# Reading an antibody's interface with a DUF2283 protein

The starting design is an antibody Fv whose heavy chain (HC) and light chain (LC) sit against a helix and the nearby strands and loops of a DUF2283 domain-containing protein. Every structure and outcome here comes from a model's prediction, not from an experiment.

Target sequence: MKEPYLEVTFRHGQPLAAYLYLPRQQGEKSRKTAKAGQGLIIDFGESGNPIGIEITAPSNVTADDINCVLVKLGLSRISNKELAPLHAA

Starting design: VH: EVKLLESGPGLVQPSQTLSLTCTVSGFDDTLSTDSWVRQPPGKGLEWIAAIWDDGNTEYNSALKSRLSINRDTSKSQVFLKMNSLQTEDTAIYFCTRSVANVGLLYWGPGTMVTVSS VL: DIQMTQSPPSLSASLGDKVTITCQASQDVGIQLAWYQQKPGKAPRQLIRYANQLTLGTPSRFSGSGSGRDFSFSISNVASEDIASYYCLQWRDGYTFGAGTKLEIK

Predicted structure:
């Protein structure tokens, strides 16, 4: 996977949780996590690289919160359009 | 926008203690790993100290006995102390901030420290 | 301590050339290796992390390869703005920079 990808899990039409996949080596799995606040959790792979962001409470997180984490990782911001499924009502 | 800015004394005498401050904006202390890197005039880069996001510290082994790194999260500041300064400690001192395990990502412009009698 | 042996110490190229710089680690560092560009009077800038991953804002003419102990960094189509010193950095165990490579044009 070479581009970020957002996966959202819905329950009764409401976002329950989400996962933002980050660029990673083929077959790389999460080995360590770090809490980034606002229900965001960074997954780190075997080489220590960030490979994903868990979004455990979509209703409690803003696009700015997610993009703040991406900036800290030195990654491109994601547009509000691409993040819109997090707050679908 | 992430910004880092070093401040320090400029000119110091041998045997004195160096105190440097790095002030960071645009990247709060959550998950931050901070480092100091120095560069003597005309020479390469030398990492000297880090404080990790869990608060643990690590120092360049050749300098460890003279170094202390600390941080004040309420002011978003990182500090370096270096005891027993010598003329070979003359260098530009850079601070860096990043999330752990991405290398050294964000850098300040550096501050020149000259150790001379 | 992990040592990084960087070669060459200096390099002269013509505009449009491809240049290659290498770093060799004294121990296995996996892919925990980055490449930095430092222009005169400026702070270093990370160009590549994890041996081959371009950092945000890095032009695609920069590339990296390698794993373990042997790493390469290349600039395709060298331009005048590439005049700088280049450093590798490992962070598998502590932080260690290579000694640097000064790139000059002509």
């Amino acid at each position: 996977m070479k581009e970020p990808y957002l996966e959202v899990t819905f329950r009764h039409g409401q976002p329950l949780a989400a996962y933002l996949y980050l660029p990673r080596q083929q077959g790389e799995k999460s080995r360590k996590t770090a809490k980034a606040g606002q229900g965001l959790i960074i997954d780190f792979g075997e080489s220590g690289n960030p490979i994903g962001i868990e979004i455990t409470a979509p209703s409690n997180v803003t696009a700015d919160d997610i993009n703040c984490v991406l900036v800290k990782l030195g990654l491109s911001r994601i547009s509000n359009k691409e993040l819109a499924p997090l707050h679908a009502a | 926008e992430v910004k880092l800015l070093e401040s320090g004394p400029g000119l110091v005498q041998p045997s004195q203690t160096l105190s440097l401050t790095c002030t960071v904006s645009g990247f709060d202390d959550t998950l931050s790993t901070d480092s100091w890197v120095r560069q003597p005039p005309g020479k390469g880069l030398e990492w000297i100290a880090a404080i990790w996001d869990d608060g643990n510290t690590e120092y360049n082994s050749a300098l460890k006995s003279r170094l202390s790194i600390n941080r004040d999260t309420s002011k978003s500041q990182v500090f370096l102390k270096m005891n027993s300064l010598q003329t070979e400690d003359t260098a530009i001192y850079f601070c860096t901030r990043s999330v752990a395990n991405v290398g050294l990502l964000y850098w300040g412009p550096g501050t020149m420290v000259t150790v001379s009698s | 301590d992990i040592q990084m042996t960087q070669s060459p110490p200096s390099l002269s190229a013509s505009l449009g050339d491809k240049v290659t710089i290498t770093c060799q680690a004294s121990q296995d560092v996996g892919i925990q290796l980055a490449w930095y560009q430092q222009k005169p009077g400026k702070a270093p800038r990370q160009l590549i992390r994890y041996a081959n991953q371009l950092t945000l804002g890095t032009p695609s003419r920069f590339s990296g390869s390698g794993s373990g102990r042997d790493f390469s960094f290349s600039i395709s189509n060298v331009a005048s703005e590439d005049i700088a010193s280049y450093y590798c950095l490992q962070w598998r165990d502590g932080y260690t920079f290579g000694a640097g490579t000064k790139l000059e044009i002509k």

Numbering runs sequentially along each chain. Antibody residues carry HC or LC, and those without a prefix belong to the target.

At the target's helix, HC D28 forms a salt bridge with K72, HC F27 and HC V99 rest against that lysine, and HC Y106 and LC R49 hydrogen-bond to the backbone. HC L31 reaches a strand at A36. HC N101, HC V102, LC I31 and LC Y50 cover the loop from S47 to P50, while LC L56 meets another loop at S76.

Each variant is built on the working design, the best so far, and compared with it. Its mutations carry forward only if it becomes the working design.

## CDR-H3 and the surrounding rim

Q: HC V99 lies against K72 and L73, and HC N101 against G48. Are HC V99Y and HC N101G predicted to hurt or help binding?

A: They hurt. The tyrosine touches only K72, the glycine makes no lasting contact, and HC T30 loses a backbone hydrogen bond to K72. Glycine may loosen CDR-H3, but the two effects cannot be separated.

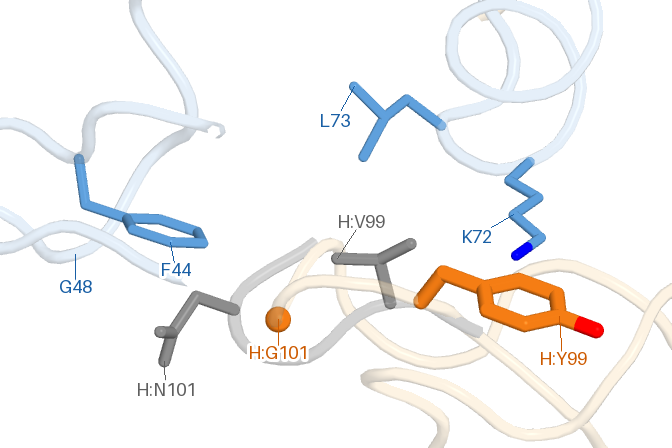
HC V99Y and HC N101G beside F44, G48, K72 and L73, with old side chains gray, new ones orange and target residues blue. Each close-up shows one of several predicted models, with close polar atoms joined by dashes; the text goes by what most predictions agree on, which may be fewer bonds.

Q: HC L31 touches A36, LC I31 touches S47, and the framework residue LC R49 bonds to the L73 backbone. Do HC L31D, LC I31R and LC R49I leave predicted binding intact?

A: No, they impair it severely, and the model cannot place the antibody reliably. Two greasy contacts turn charged and a hydrogen-bond donor disappears, any of which could matter.

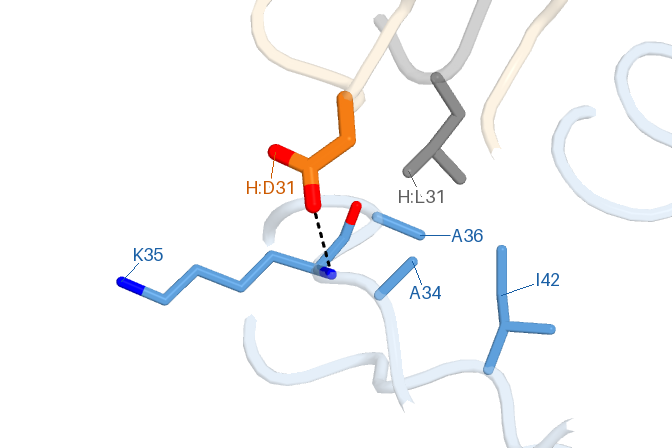
HC L31D beside A34, K35, A36 and I42.

Q: HC N101 meets G48, HC L105 grazes V71 through G74, and LC L56 meets S76. In which direction do HC N101D, HC L105V and LC L56F push predicted binding?

A: Sharply downward. No dependable arrangement emerges, so there are no contacts to single out a cause.

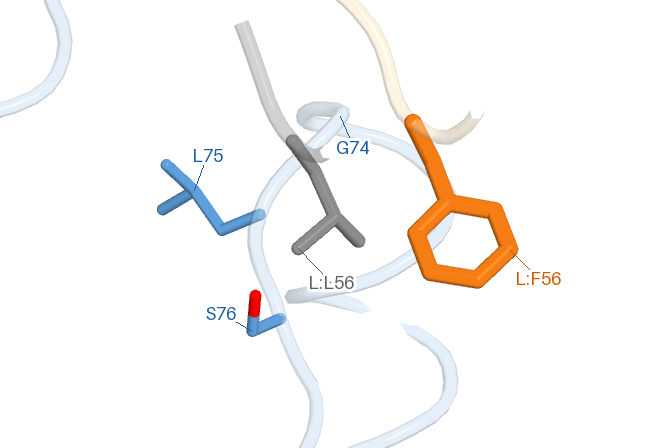
LC L56F beside G74, L75 and S76.

Q: HC V99 contacts K72 and L73, HC G103 has no regular partner, and LC L56 contacts S76. Should HC V99Y, HC G103A and LC L56M hurt or help binding in the model?

A: They help, and this variant becomes the working design. The tyrosine now also reaches I42. The methionine lies along G74, L75 and S76, with a backbone-to-backbone hydrogen bond to G74, while the alanine stays off the target. HC A100 meets F44, and HC N101 bonds to the G48 backbone. Broader packing plausibly explains the gain, though HC V99Y fared worse in different company and no mutation earns sole credit.

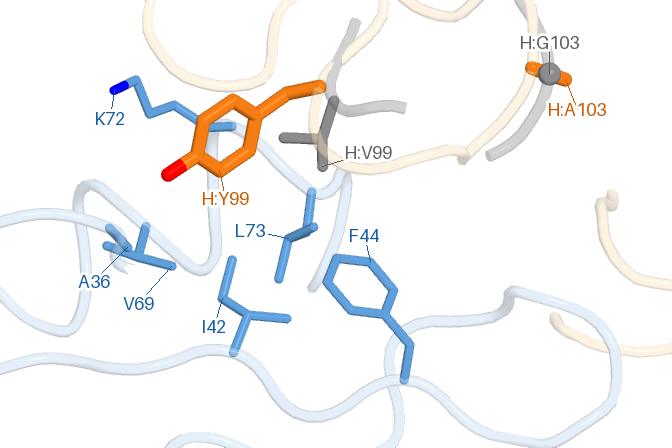
HC V99Y and HC G103A near I42, F44, K72 and L73.

## The target's S47–P50 loop and neighboring strands

Q: LC Y50, in CDR-L2, rests against G48 and N49 and hydrogen-bonds to the G48 backbone. Does LC Y50V leave computed binding intact?

A: No, it falls steeply, and the complex no longer models with confidence. Glycine leaves the loop's backbone exposed, a surface that a flat ring can cover and a short, branched valine probably cannot.

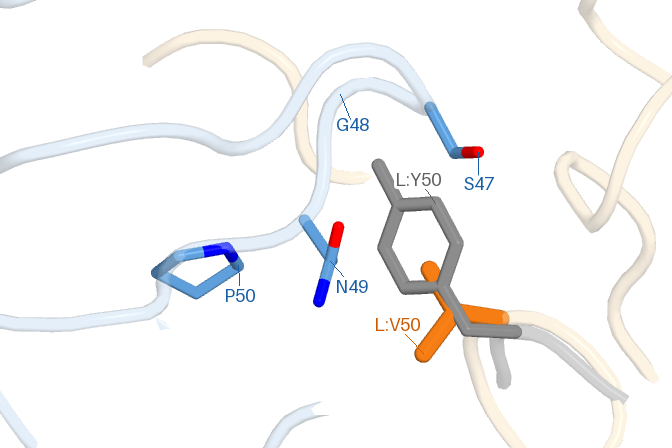
LC Y50V beside S47, G48, N49 and P50.

Q: HC A100, in CDR-H3, sits against F44. Which way does HC A100E move predicted binding?

A: Far downward. The glutamate finds no stable partner, and HC N101 takes over the F44 contact. A long, charged side chain likely fits poorly against this nonpolar ring.

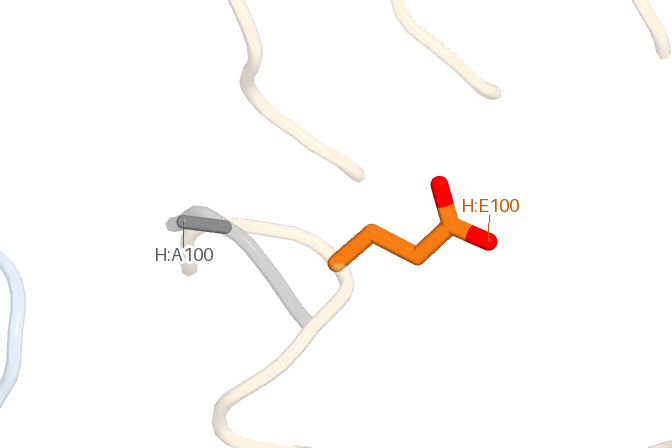
HC A100E, with the old binder laid onto the new pose and no target residue close enough to draw.

Q: LC Y50 covers G48 and N49, and LC M56 runs along G74 to S76. Are LC Y50R and LC M56L expected to hurt or help binding?

A: They hurt badly, leaving the antibody's placement uncertain. Arginine may be a poor stand-in for the ring, but the return to leucine could also contribute.

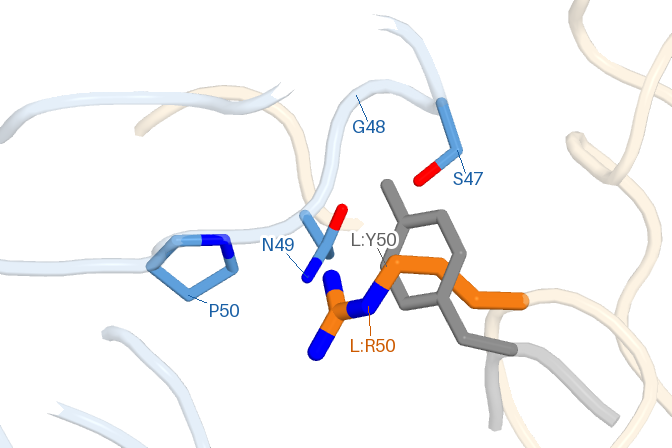
LC Y50R beside the loop from S47 to P50.

Q: HC F27 leans on K72, HC L31 on A34 and A36, and LC Q53 brushes P23 and N49. Does predicted binding survive HC F27I, HC L31Y and LC Q53Y?

A: No, it drops heavily, with no trustworthy structure to inspect. The new tyrosines might crowd the interface, or the lysine might need its aromatic neighbor.

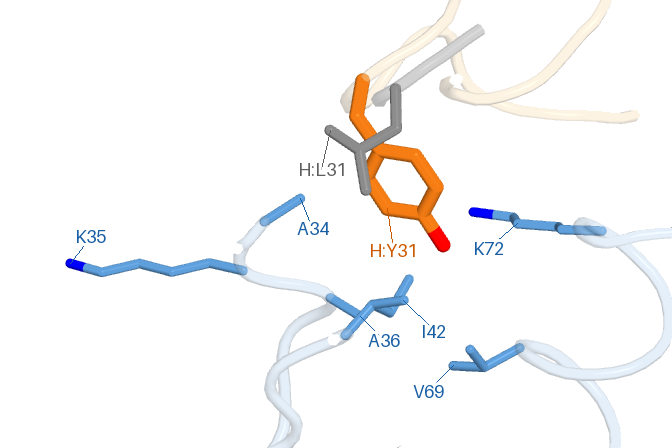
HC L31Y near A34, K35, A36 and I42.

Q: HC L31 touches A34 and A36, LC M56 touches G74 to S76, and LC D93 has no consistent contact. Where do HC L31F, LC M56L and LC D93S send modelled binding?

A: Steeply downward. The phenylalanine trades A34 for I42, the leucine lacks both the L75 contact and the G74 hydrogen bond, and the serine stays clear. A poorer fit at either contact site could be responsible.

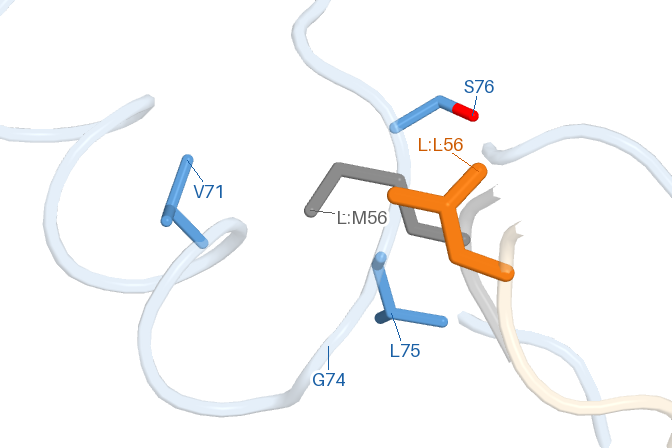
LC M56L beside V71, G74, L75 and S76.

Q: HC T30 skims K35, and HC Y99 lies against I42, K72 and L73. Do HC T30D and HC Y99F hurt or help predicted binding?

A: They hurt. Phenylalanine keeps the tyrosine's partners, and aspartate holds no contact. The cost could lie in the new charge or the missing hydroxyl, and the contacts do not settle which.

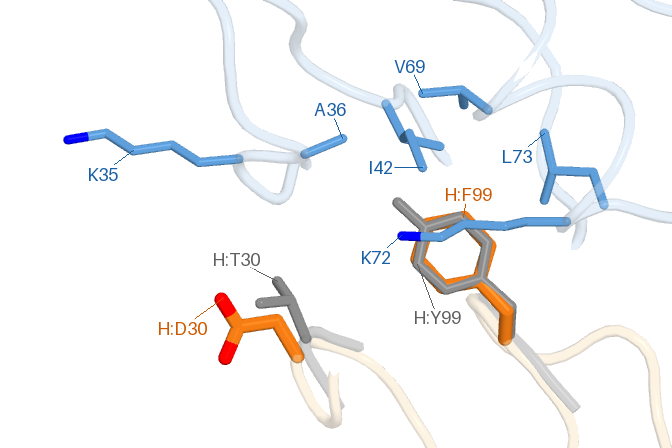
HC T30D and HC Y99F near K35, A36, I42, K72 and L73.

Q: HC L31 meets A34 and A36, LC Y50 meets G48 and N49, and LC Q53 grazes P23 and N49. Is predicted binding intact after HC L31Q, LC Y50T and LC Q53I?

A: No, it is much weaker. The glutamine bonds to the K35 backbone, the isoleucine rests on P23, and HC D53 gains a salt bridge with K32. But the threonine touches only N49, and both LC T50 and HC N101 lack the earlier bonds to G48. New polar contacts apparently cannot make up for a looser hold on this loop.

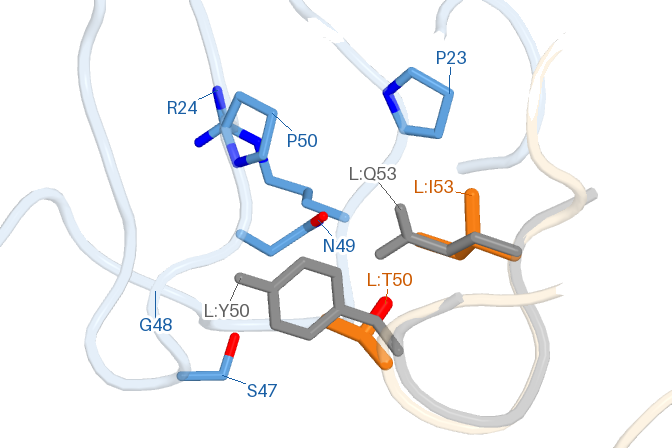
LC Y50T and LC Q53I near P23, G48, N49 and P50.

## CDR-H2, CDR-L3 and the turn after the helix

Q: Neither HC D54, in CDR-H2, nor LC D93, in CDR-L3, keeps contact with the target. In which direction do HC D54S and LC D93S push computed binding?

A: Upward, making this the working design. Neither serine engages the target, so contacts do not explain it. Shedding negative charge may help indirectly.

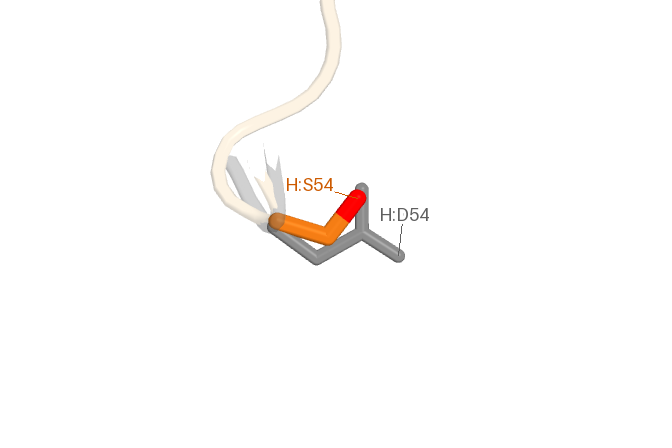
HC D54S, with no target residue near enough to draw.

Q: LC R49 hydrogen-bonds to the L73 backbone, and LC T55 rests against G74. Are LC R49M and LC T55I predicted to hurt or help binding?

A: They hurt greatly. The methionine touches L75 but cannot donate that bond, the isoleucine only grazes G74, and HC V102 leaves P50. Backbone carbonyls at the end of a helix lack their usual partners, which may be why arginine suits this spot.

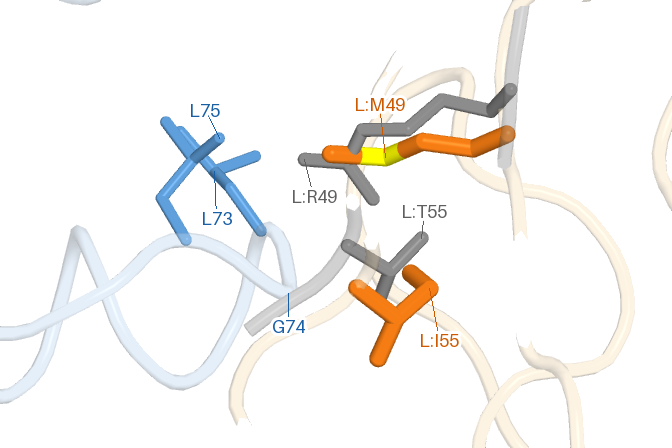
LC R49M and LC T55I beside L73, G74 and L75.

Q: HC W52, in CDR-H2, has no persistent partner on the target. Does HC W52S leave predicted binding intact?

A: Yes, and it improves it, so this becomes the working design. The serine also stays off the target, but HC Y99 settles against I42 and L73, and HC L105 against L73, while LC I31 and LC M56 lose touch with Q25 and G74 respectively. Removing the bulky ring may let CDR-H3 seat better.

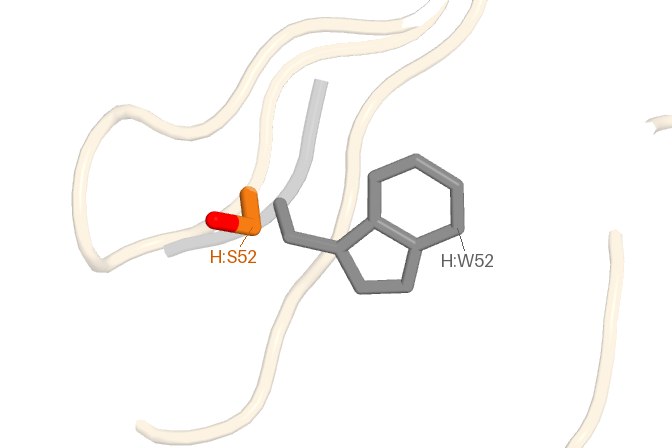
HC W52S, with no target residue close enough to show.

## Contacts along the helix and its flanks

Q: HC Y106 bonds to the V71 backbone and touches K72, while LC Y50 bonds to G48 and covers G48 to P50. Which way do HC Y106E and LC Y50F move predicted binding?

A: Nowhere; it stays about level, and the working design stands. The glutamate loses hold of the target, while the phenylalanine covers the same loop without the hydrogen bond. Unless the effects cancel, the ring at LC 50 seems to matter more than its hydroxyl.

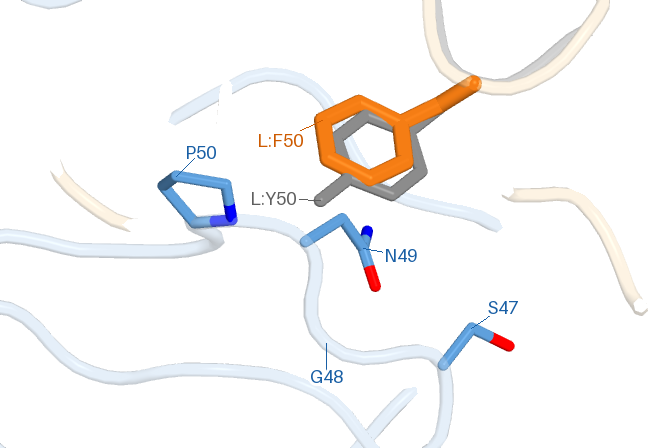
LC Y50F beside S47, G48, N49 and P50.

Q: HC D28 forms the salt bridge with K72, and LC R49 bonds to the L73 backbone. Do HC D28W and LC R49A hurt or help modelled binding?

A: They hurt severely. The tryptophan merely brushes K72, and the alanine falls out of contact. Both polar anchors on the helix vanish together, so their shares are unknown.

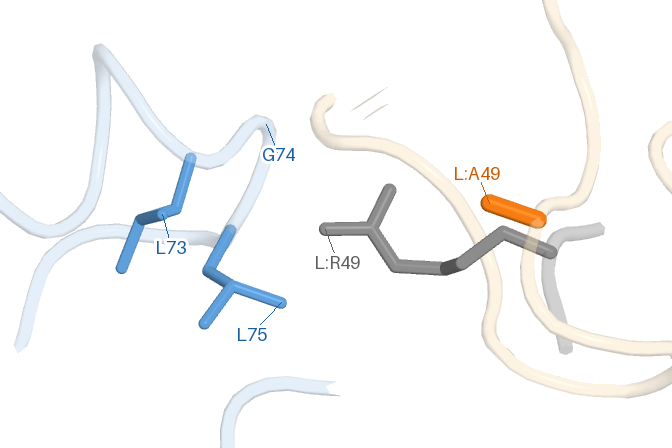
LC R49A beside L73, G74 and L75.

Q: HC A100 touches F44, LC I31 touches S47, and LC Y50 covers G48 to P50. Do HC A100G, LC I31S and LC Y50F preserve predicted binding?

A: No, they impair it. The phenylalanine keeps its packing, but the glycine and serine only skim the target, and HC Y99 slips off I42 and L73. Since LC Y50F was tolerated earlier, the shortened side chains are the likelier cause.

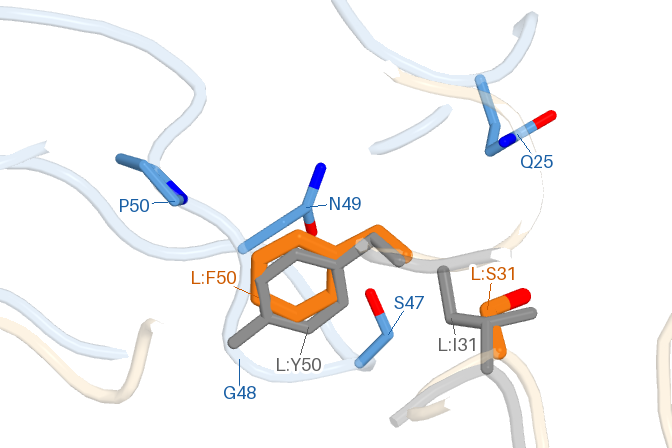
LC Y50F and LC I31S near Q25 and the S47–P50 loop.

Q: HC T30 grazes K35 and A36, while HC T33 and HC N56 have no regular partners. In which direction do HC T30D, HC T33S and HC N56S push predicted binding?

A: Strongly downward. None of the new residues holds a contact, and the interface offers no clear explanation. HC T30D appears in both this variant and an earlier weaker one, which makes it suspect without isolating it.

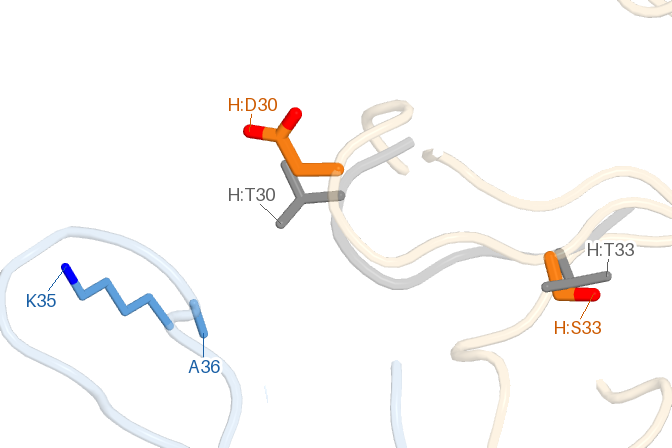
HC T30D and HC T33S near K35 and A36.

## What the target wants

The best design carries HC W52S, HC D54S, HC V99Y, HC G103A, LC L56M and LC D93S. Its predicted binding is far better than the starting design's, and its interface is modelled confidently.

Final design: VH: EVKLLESGPGLVQPSQTLSLTCTVSGFDDTLSTDSWVRQPPGKGLEWIAAISDSGNTEYNSALKSRLSINRDTSKSQVFLKMNSLQTEDTAIYFCTRSYANVALLYWGPGTMVTVSS VL: DIQMTQSPPSLSASLGDKVTITCQASQDVGIQLAWYQQKPGKAPRQLIRYANQLTMGTPSRFSGSGSGRDFSFSISNVASEDIASYYCLQWRSGYTFGAGTKLEIK

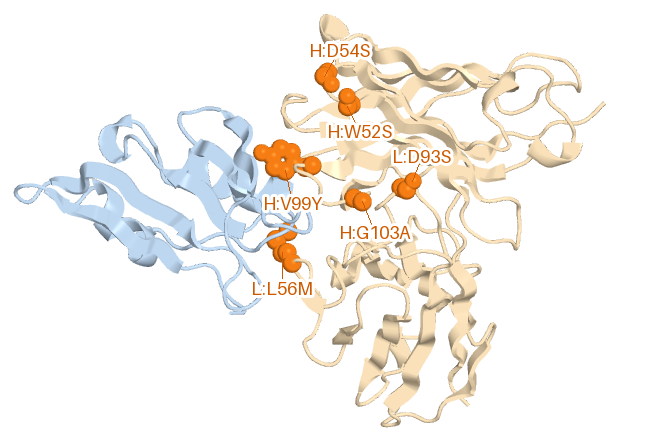
The whole final complex, target pale blue and binder pale orange, with side chains that differ from the start as orange spheres.

At the helix, the predictions favor an acid at HC 28 for K72, a hydrogen-bond donor at LC 49 for the L73 backbone, and rings at HC 27 and HC 99, with the latter spanning I42, K72 and L73. HC Y106 appears more dispensable. On the strands, they favor leucine at HC 31 against A34 and A36, and alanine at HC 100 against F44. On the loops, they favor an aromatic ring at LC 50, asparagine at HC 101 for the G48 backbone, and methionine at LC 56 along G74 to S76. Away from the contacts, they favor serines at HC 52, HC 54 and LC 93.

The clearest things to avoid, each tested alone, are glutamate at HC 100 and valine at LC 50. Combined mutations also caution against any nonaromatic residue at LC 50, replacing HC L31 or LC R49, and placing aspartate at HC 30.